Researcher: One arginine on a strand of the target, a DUF6504 domain-containing protein from Arsenicicoccus, is ringed by residues of the starting antibody Fv.

The target reads: MRRCEDTIEVRYELRQEGRPVQFIWRGRLYDVRSVVDHWRERRPWWREVPDTRSITPADLEEEVWRVEAAPGRSGSLGVYDLAVRGSRWQLVRLSD

The starting Fv reads: VH: QVQLVESGGGLVKPGGSLRLSCAASGFTFSNTVMSWVRQAPGKGLEWVGRIDTKANGATTDYAAPVKGRFTFSRDDSKNTLYLQMSSLKTEDTALYYCTTLLFGDSGEEGPSVYWGQGTLVTVSS VL: DIQMTQSPSSLSASVGDRVTITCRASQSIDAYLNWYQQKPGKAPKFLIYAADNLGGGVPSRFRGSGSGTDFTLTISSLQPEDFATYYCQQSKDDVFTFGQGTKVEIK

Predicted structure:
């Protein structure tokens, strides 16, 4: 899978632990067709935060959703890792 | 409610410059990709380009006819998108719209593309 | 750039008719195709995304279909408010492009 660090907009279902259902990436809509996996990751904070005095435990963890998604029901499937921390979502890895 | 209001259009001579603005409200502007689309009088829609969020480097893509002459920028503190036009040609005469793709407020309505009313640019001798 | 060609350029139809508009891409765009409606003097409205999904608040009489290079927009029972020009738009590559438009006139 390729690495990415793009911030995205995600529509999700609160009733299902914030399961993503759609996202917008580079002005394009994607429908989530299935969730492949869901886990937690720790970010390498020493590479991304120059001032460590501001770091909390929550700043170090994010949820990752590995999804199969496509532009609509008839589009070609790709695999996307969608990471969320608080209310902010990122596309962190993809294979399309 | 999502609102986009373009301004800064007017009459300009070929070779001239003009700056358009798009004031945005009703959504988190800093999280959205913004685009410009134009429509010459009596003609179809023409995509002009897009600017990504500052979080994604504010990267831009432009349609070939405007590349090198048009520059997009954004000011997230003012919720405003800008289009700087230079070396204007008569074929740039059009109504200029700003647009953005957003999910609906209720989550039940699905996604939509929102448009302003447009601002008219006339390039004429 | 990817060229988008619409057919027909215009049509006339009666209220209640089934209307079909086609859009062809110069190369495969998968399902990266949107449809817009524009009434005279108004900004365009978003209808269909990703070839076959309704945008927010769009009536169910509108239906999109297709993938690859050939796409259709169908209005199952034309209403008086559907008098408009319709545009397809590809969003596959970095530079988006619109079709030239199809004008639908109500008889």
């Amino acid at each position: 899978m390729r690495r990415c660090e793009d911030t995205i907009e995600v529509r999700y279902e609160l009733r299902q632990e914030g399961r993503p259902v759609q996202f917008i990436w580079r002005g394009r809509l994607y429908d989530v067709r299935s969730v492949v996996d869901h886990w937690r990751e720790r970010r390498p904070w020493w590479r991304e935060v120059p001032d460590t005095r501001s770091i909390t435990p929550a700043d170090l963890e994010e949820e990752v959703w590995r999804v199969e998604a496509a532009p609509g029901r008839s589009g070609s499937l790709g695999v996307y890792d969608l990471a969320v921390r608080g209310s902010r979502w990122q596309l962190v890895r993809l294979s399309d | 409610q999502v609102q986009l209001v373009e301004s800064g259009g007017g009459l300009v001579k070929p070779g001239g410059s003009l700056r358009l603005s798009c004031a945005a409200s009703g959504f988190t502007f800093s999280n959205t990709v913004m685009s410009w689309v134009r429509q010459a009088p009596g003609k179809g829609l023409e995509w002009v380009g897009r600017i990504d969020t500052k979080a994604n480097g504010a990267t831009t893509d432009y349609a070939a006819p405007v590349k090198g002459r048009f520059t997009f920028s954004r000011d997230d503190s003012k919720n405003t998108l800008y289009l700087q036009m230079s070396s204007l040609k008569t074929e740039d005469t059009a109504l200029y719209y700003c647009t953005t793709l957003l999910f609906g407020d209720s989550g039940e309505e699905g996604p939509s593309v929102y448009w302003g009313q447009g601002t008219l640019v006339t390039v004429s001798s | 750039d990817i060229q988008m060609t619409q057919s027909p350029s215009s049509l006339s139809a009666s209220v209640g008719d089934r209307v079909t508009i086609t859009c062809r891409a110069s190369q495969s765009i998968d399902a990266y195709l949107n449809w817009y409606q524009q009434k005279p003097g108004k900004a365009p409205k978003f209808l269909i995304y990703a070839a076959d999904n309704l945008g927010g608040g769009v009536p169910s009489r509108f239906r999109g279909s297709g993938s690859g290079t050939d796409f259709t927009l169908t209005i199952s029972s034309l209403q008086p408010e559907d008098f408009a020009t319709y545009y397809c738009q590809q969003s596959k590559d970095d530079v988006f492009t619109f079709g030239q438009g199809t004008k639908v006139e109500i008889k």

How do they meet?

Modeller: That arginine is Arg28, which hydrogen bonds to the backbone of LC residues 91 to 93. Numbering runs sequentially along each chain, and residues without HC or LC are the target's. Nearby, HC Phe103 lies across the strands carrying Glu9 and Ile24. All structures and outcomes here come from computation, with nothing measured experimentally.

Researcher: What comes of HC leucine 101 to valine, LC tyrosine 49 to tryptophan and LC aspartate 93 to asparagine?

Modeller: Together they are predicted to be severely damaging. In the starting design, HC Leu101 touches Ile24, Arg28 and Leu29, framework LC Tyr49 bonds to Gln22, and LC Asp93 holds Arg28 through its backbone. The mutant has no reliable pose, so the cause is unclear.

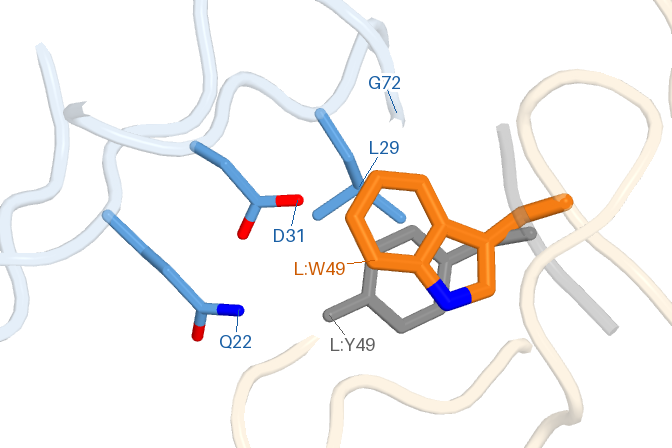
LC tyrosine 49 to tryptophan near Gln22 and Leu29, with the old side chain gray, the new one orange and target residues blue. These views use one predicted model apiece and draw its polar contacts as dashes; a bond that most other predictions lack is treated as absent in the text.

Researcher: And HC leucine 102 to phenylalanine, LC tyrosine 32 to valine and LC serine 91 to tyrosine?

Modeller: The modelled interaction gets stronger, making this the current lead. In CDR-L1, LC Val32 keeps Pro71 but gives up Arg28 and Tyr30. In CDR-L3, LC Tyr91 adds packing on Arg28 to its backbone bond, plausibly because rings stack well against arginine. HC residue 102 stays peripheral.

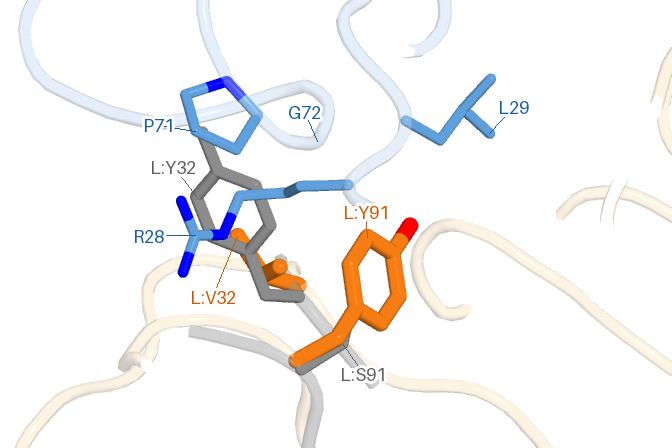
LC tyrosine 32 to valine and serine 91 to tyrosine beside Arg28 and Pro71.

Researcher: What about HC leucine 101 to tryptophan, HC glycine 110 to histidine and LC aspartate 93 to valine?

Modeller: Predicted affinity decreases sharply. The pose shifts, HC Trp101 only grazes Ile24 where leucine packed, HC His110 finds no steady partner, and LC Val93 loses the Arg28 bond. Tryptophan may be too bulky for this part of CDR-H3.

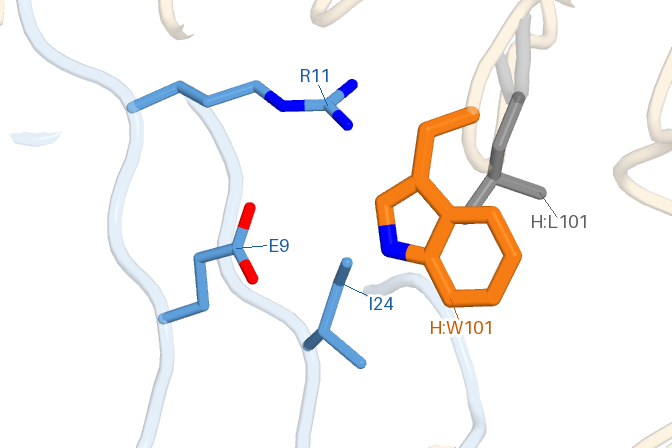
HC leucine 101 to tryptophan near Arg11 and Ile24.

Researcher: Suppose we take HC valine 33 to leucine and LC valine 32 to tyrosine?

Modeller: The pair is predicted to be tolerated, without gain, so the current lead stays. In CDR-H1, HC Leu33 covers Arg26 and Gly27 as valine does. LC Tyr32 recovers Arg28 and Tyr30, but HC bonds to Arg11, Tyr12 and Arg26 disappear, perhaps offsetting that.

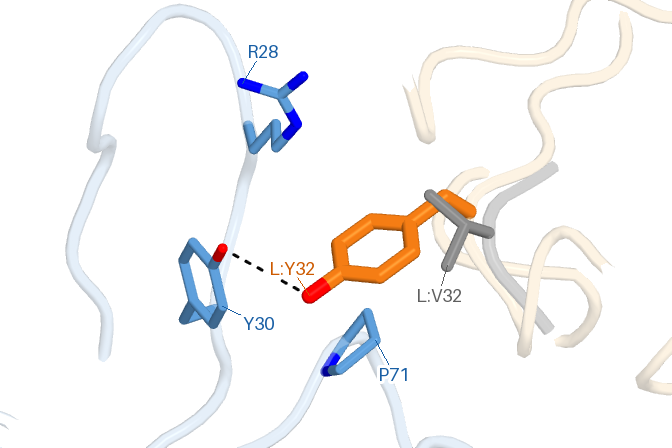
LC valine 32 to tyrosine with Arg28, Tyr30 and Pro71.

Researcher: How do HC phenylalanine 102 to leucine and HC glycine 107 to tyrosine fare?

Modeller: They are predicted to stabilize the complex, and both enter the current lead. The restored HC Leu102 just brushes Ile24. HC Gly107 offered only a backbone bond to Tyr12, whereas tyrosine packs on Tyr12 and Glu13, bonds to Glu13 and holds Arg11 through its backbone. That wider CDR-H3 footprint is the likelier explanation.

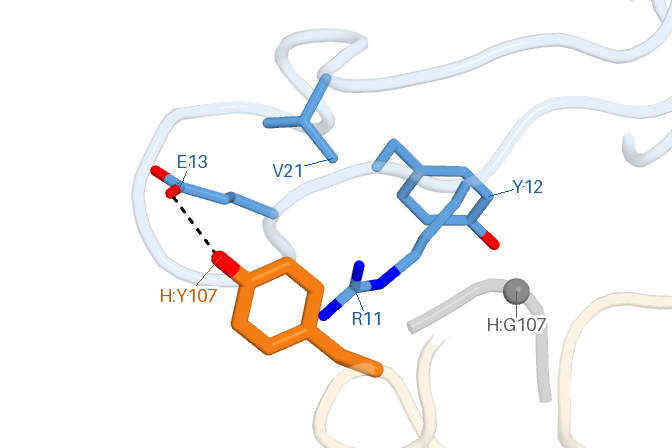
HC glycine 107 to tyrosine among Arg11, Tyr12 and Glu13.

Researcher: What happens with HC asparagine 56 to lysine and HC phenylalanine 103 to serine?

Modeller: The modelled interaction gets far weaker, and no trustworthy pose emerges. In the current lead, HC Asn56 in CDR-H2 rests on Asp6 and Thr7 and bonds to the Thr7 backbone. HC Phe103 spans Glu9 to Arg11, Gln22 to Ile24, and Leu29, a surface that small, polar serine could hardly cover.

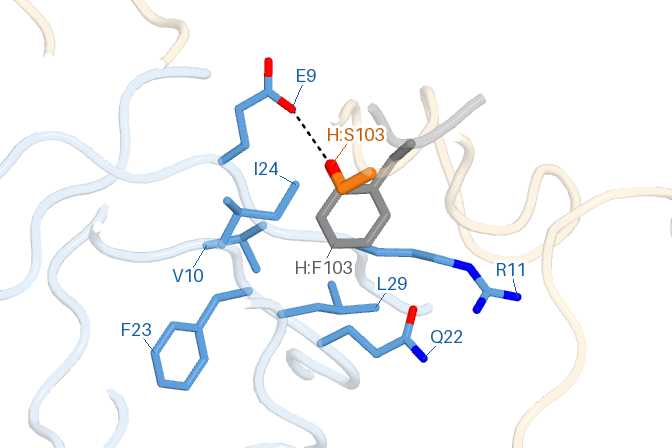
HC phenylalanine 103 to serine over Val10, Phe23, Ile24 and Leu29.

Researcher: And LC valine 32 to tyrosine with LC tyrosine 91 to leucine?

Modeller: Predicted affinity is essentially unchanged, and the current lead stands. LC Leu91 keeps its backbone bond to Arg28 but loses the packing there and a bond to the Pro71 backbone. LC Tyr32 again reaches Arg28, so a ring from either position may serve.

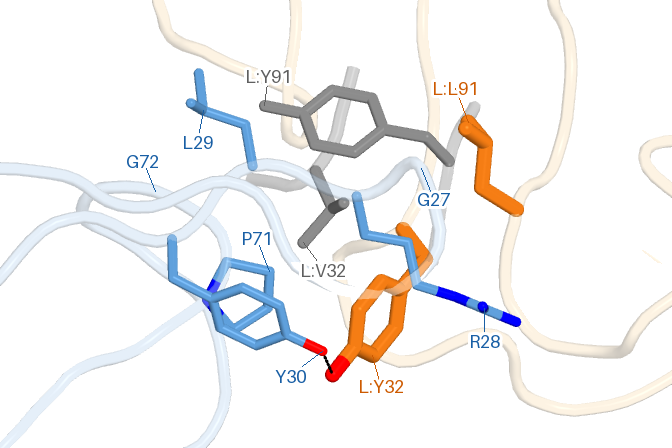
LC valine 32 to tyrosine and tyrosine 91 to leucine around Arg28, Tyr30 and Pro71.

Researcher: What do HC leucine 101 to isoleucine and HC glutamate 109 to methionine do?

Modeller: They are predicted to be harmful. HC Ile101 keeps Ile24 but loses Leu29, possibly because it branches closer to the backbone. HC residue 109 hardly meets Arg11 in either form, and LC Phe96 slips off Gly27.

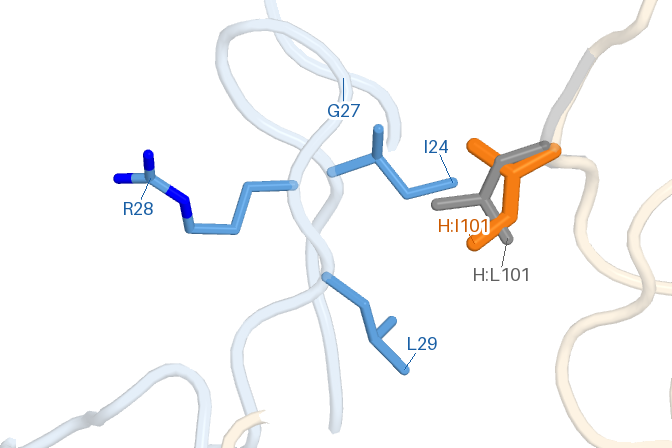
HC leucine 101 to isoleucine near Ile24 and Leu29.

Researcher: How about HC phenylalanine 103 to leucine with LC tyrosine 91 to tryptophan?

Modeller: This mutant is predicted to destabilize the complex greatly. HC Leu103 gains a backbone bond to Arg11 but no longer reaches Gln22, Phe23 or Leu29, suggesting that hydrophobicity without a broad ring is insufficient. LC Trp91 keeps Arg28 and adds Leu29 but loses the Pro71 bond, so it may contribute too.

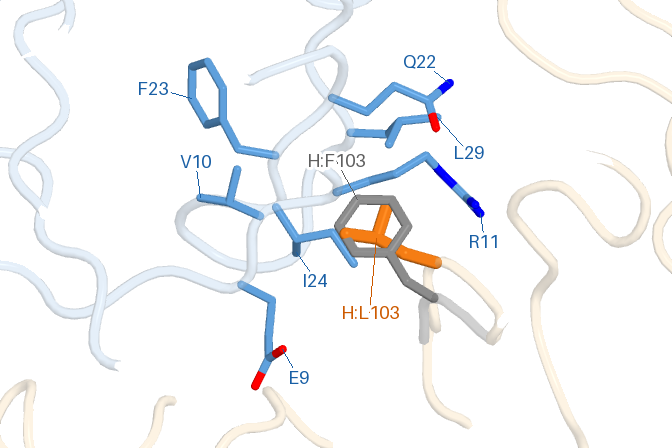
HC phenylalanine 103 to leucine against Arg11, Gln22, Phe23 and Leu29.

Researcher: What follows from LC aspartate 93 to glutamate and LC phenylalanine 96 to lysine?

Modeller: Predicted affinity decreases. LC Glu93 keeps the charge but loses the backbone bond to Arg28. LC Phe96 packed on Gly27 and Arg28, while lysine puts a positive charge beside the arginine and probably repels it.

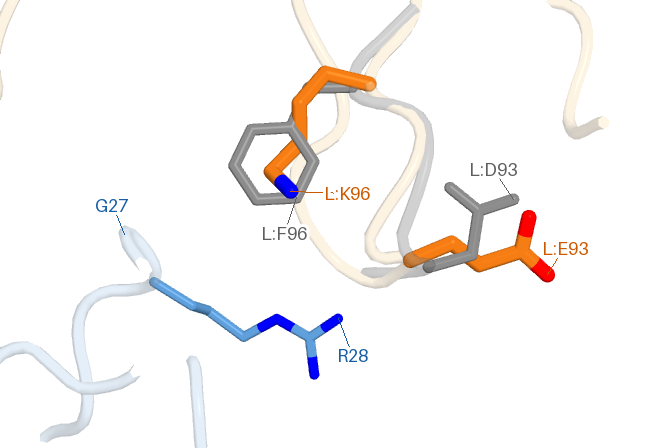
LC phenylalanine 96 to lysine and aspartate 93 to glutamate beside Gly27 and Arg28.

Researcher: And HC glutamate 108 to glutamine, LC alanine 31 to phenylalanine and LC tyrosine 91 to glutamate?

Modeller: The combination is predicted to be very damaging. HC Gln108 loses a faint contact with Arg11, and LC Phe31 settles on Ser74, which alanine only skimmed. Despite its complementary charge, LC Glu91 scarcely reaches Arg28, forfeiting tyrosine's packing and hydrogen bonds. An acid seems a poor substitute for the ring.

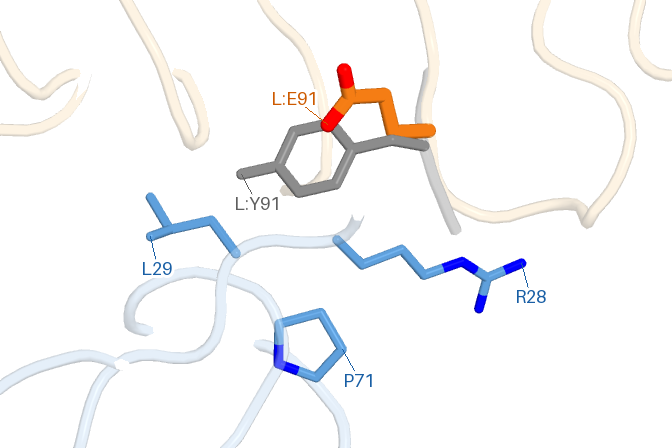
LC tyrosine 91 to glutamate near Arg28 and Pro71.

Researcher: What about HC tyrosine 107 to valine and LC tyrosine 91 to phenylalanine?

Modeller: These are predicted to be advantageous, and both join the current lead. HC Val107 leaves Arg11, Tyr12 and Glu13 to pack on Gln22 and bond to it through its backbone, while the backbones of HC Gly104 and HC Ser106 take up Arg11. LC Phe91 keeps Arg28 and packs on Pro71, so the hydroxyl appears dispensable. Neither change can be credited alone.

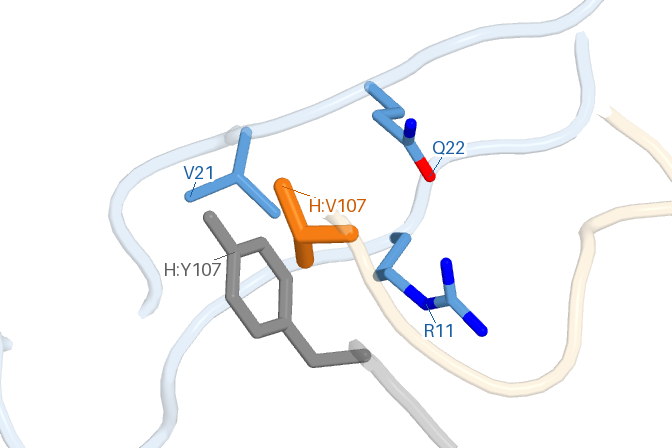
HC tyrosine 107 to valine near Arg11, Val21 and Gln22.

Researcher: How does the Fv respond to HC valine 33 to glycine and LC alanine 31 to valine?

Modeller: They are predicted to be harmless but no improvement, so neither is kept. HC Gly33 gives up Arg26 and Gly27, and LC Val31 touches Ser74 just as alanine now does. The packing from HC residue 33 seems to matter little.

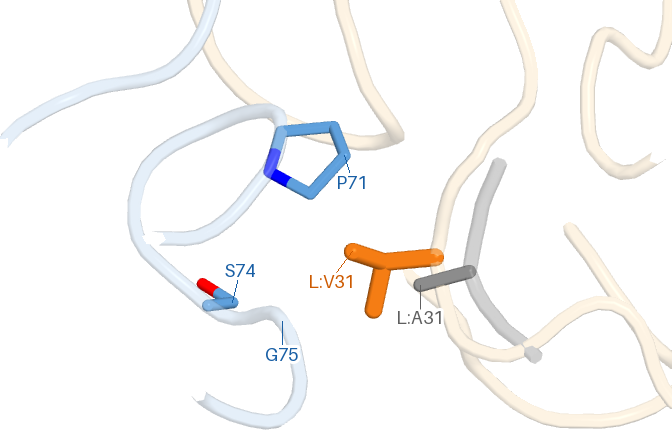
LC alanine 31 to valine beside Ser74 and Gly75.

Researcher: And HC aspartate 52 to leucine with HC leucine 102 to phenylalanine?

Modeller: The modelled interaction gets much weaker. HC Leu52 packs on Arg26, which aspartate only grazed, but removes a negative charge near it. HC Phe102 remains marginal at Ile24. CDR-H3 also loses its new Arg11 bonds and Gln22 packing, which the local contacts don't explain.

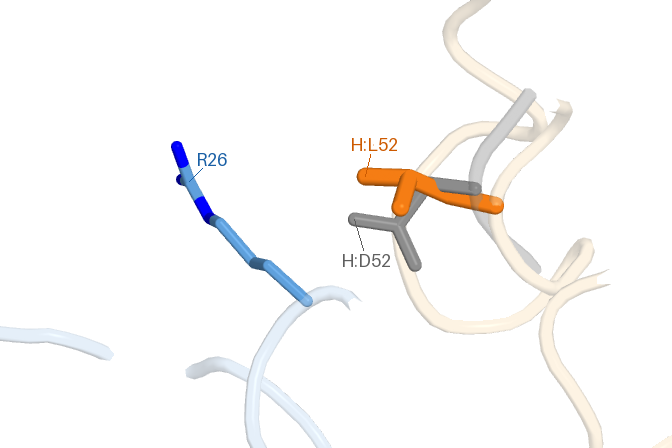
HC aspartate 52 to leucine next to Arg26.

Researcher: What is the effect of HC glycine 104 to leucine and LC lysine 92 to aspartate?

Modeller: Predicted affinity decreases steeply. LC Asp92 preserves the backbone bond to Arg28. However, HC Leu104 and HC Ser106 both let go of Arg11, and HC Val107 stops packing on Gln22. Glycine may permit a loop shape that leucine cannot adopt.

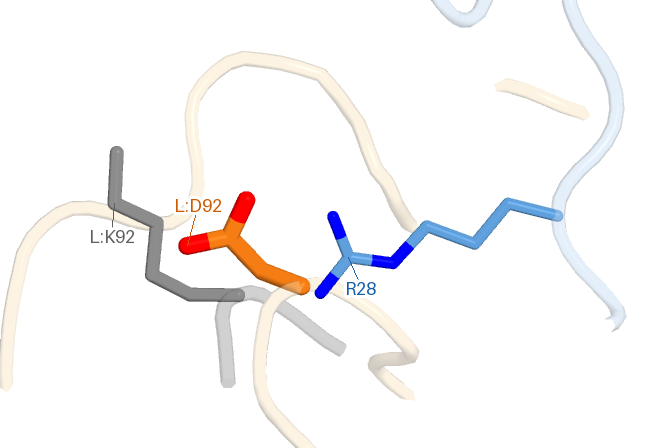
LC lysine 92 to aspartate beside Arg28.

Researcher: What about HC asparagine 56 to aspartate, HC serine 106 to proline and LC tyrosine 49 to aspartate?

Modeller: They are predicted to destabilize the complex severely. The pose shifts, and HC Asp56 loses Thr7 while facing the like charge of Asp6. HC Pro106, which has no backbone NH, loses Arg11. LC Asp49 still touches Leu29 but lacks tyrosine's bond to that backbone and its packing on Pro71 and Gly72.

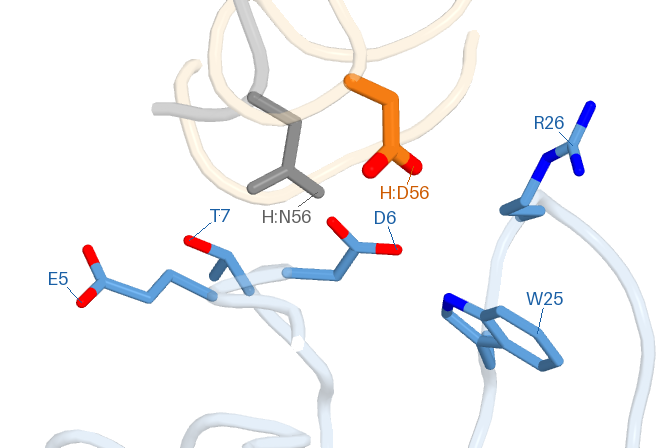
HC asparagine 56 to aspartate near Asp6 and Thr7.

Researcher: And LC tyrosine 49 to valine with LC asparagine 53 to proline?

Modeller: This pair is predicted to be highly harmful. Neither new residue holds a steady contact. Valine is probably too short to reach Leu29, Pro71 and Gly72, and proline in CDR-L2 drops asparagine's packing on Gly72 and Arg73 and its bond to the Arg73 backbone.

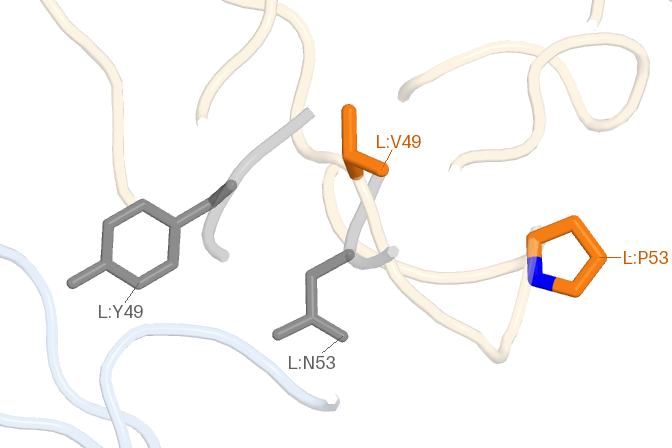
LC tyrosine 49 to valine and asparagine 53 to proline, with no target residue near enough to be drawn.

Researcher: Which design comes out best overall?

Modeller: The current lead, carrying HC glycine 107 to valine, LC tyrosine 32 to valine and LC serine 91 to phenylalanine. Its modelled interaction is far stronger than the starting one, and its interface is confidently predicted.

Its sequence is: VH: QVQLVESGGGLVKPGGSLRLSCAASGFTFSNTVMSWVRQAPGKGLEWVGRIDTKANGATTDYAAPVKGRFTFSRDDSKNTLYLQMSSLKTEDTALYYCTTLLFGDSVEEGPSVYWGQGTLVTVSS VL: DIQMTQSPSSLSASVGDRVTITCRASQSIDAVLNWYQQKPGKAPKFLIYAADNLGGGVPSRFRGSGSGTDFTLTISSLQPEDFATYYCQQFKDDVFTFGQGTKVEIK

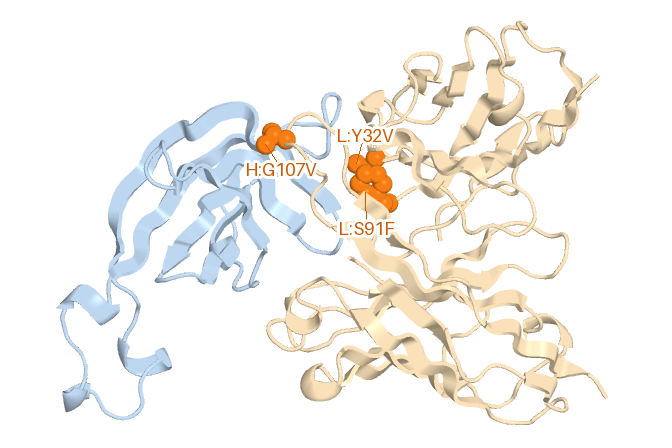
The whole final complex, with the target pale blue, the binder pale orange and side chains that differ from the start as orange spheres.

Researcher: So what does this target want from a binder?

Modeller: The predictions favor enclosing Arg28 with rings at LC Phe91 and LC Phe96, backbone bonds from LC residues 91 to 93, and LC Asp94, which forms salt bridges with Arg26 and Arg28. Across the strands they favor the broad ring of HC Phe103, leucine at HC 101, and a compact HC Gly104, Ser106 and Val107 segment holding Arg11 and Gln22. At the edges, they favor neutral HC Asn56 at Thr7, aromatic LC Tyr49 over Leu29 and Pro71, and LC Asn53 bonding to Arg73.

They disfavor shrinking HC Phe103 or LC Tyr49, placing like charges beside Arg28 or Asp6, and putting bulk or proline where the backbone meets Arg11. Since every mutant combines changes, these preferences remain inferences.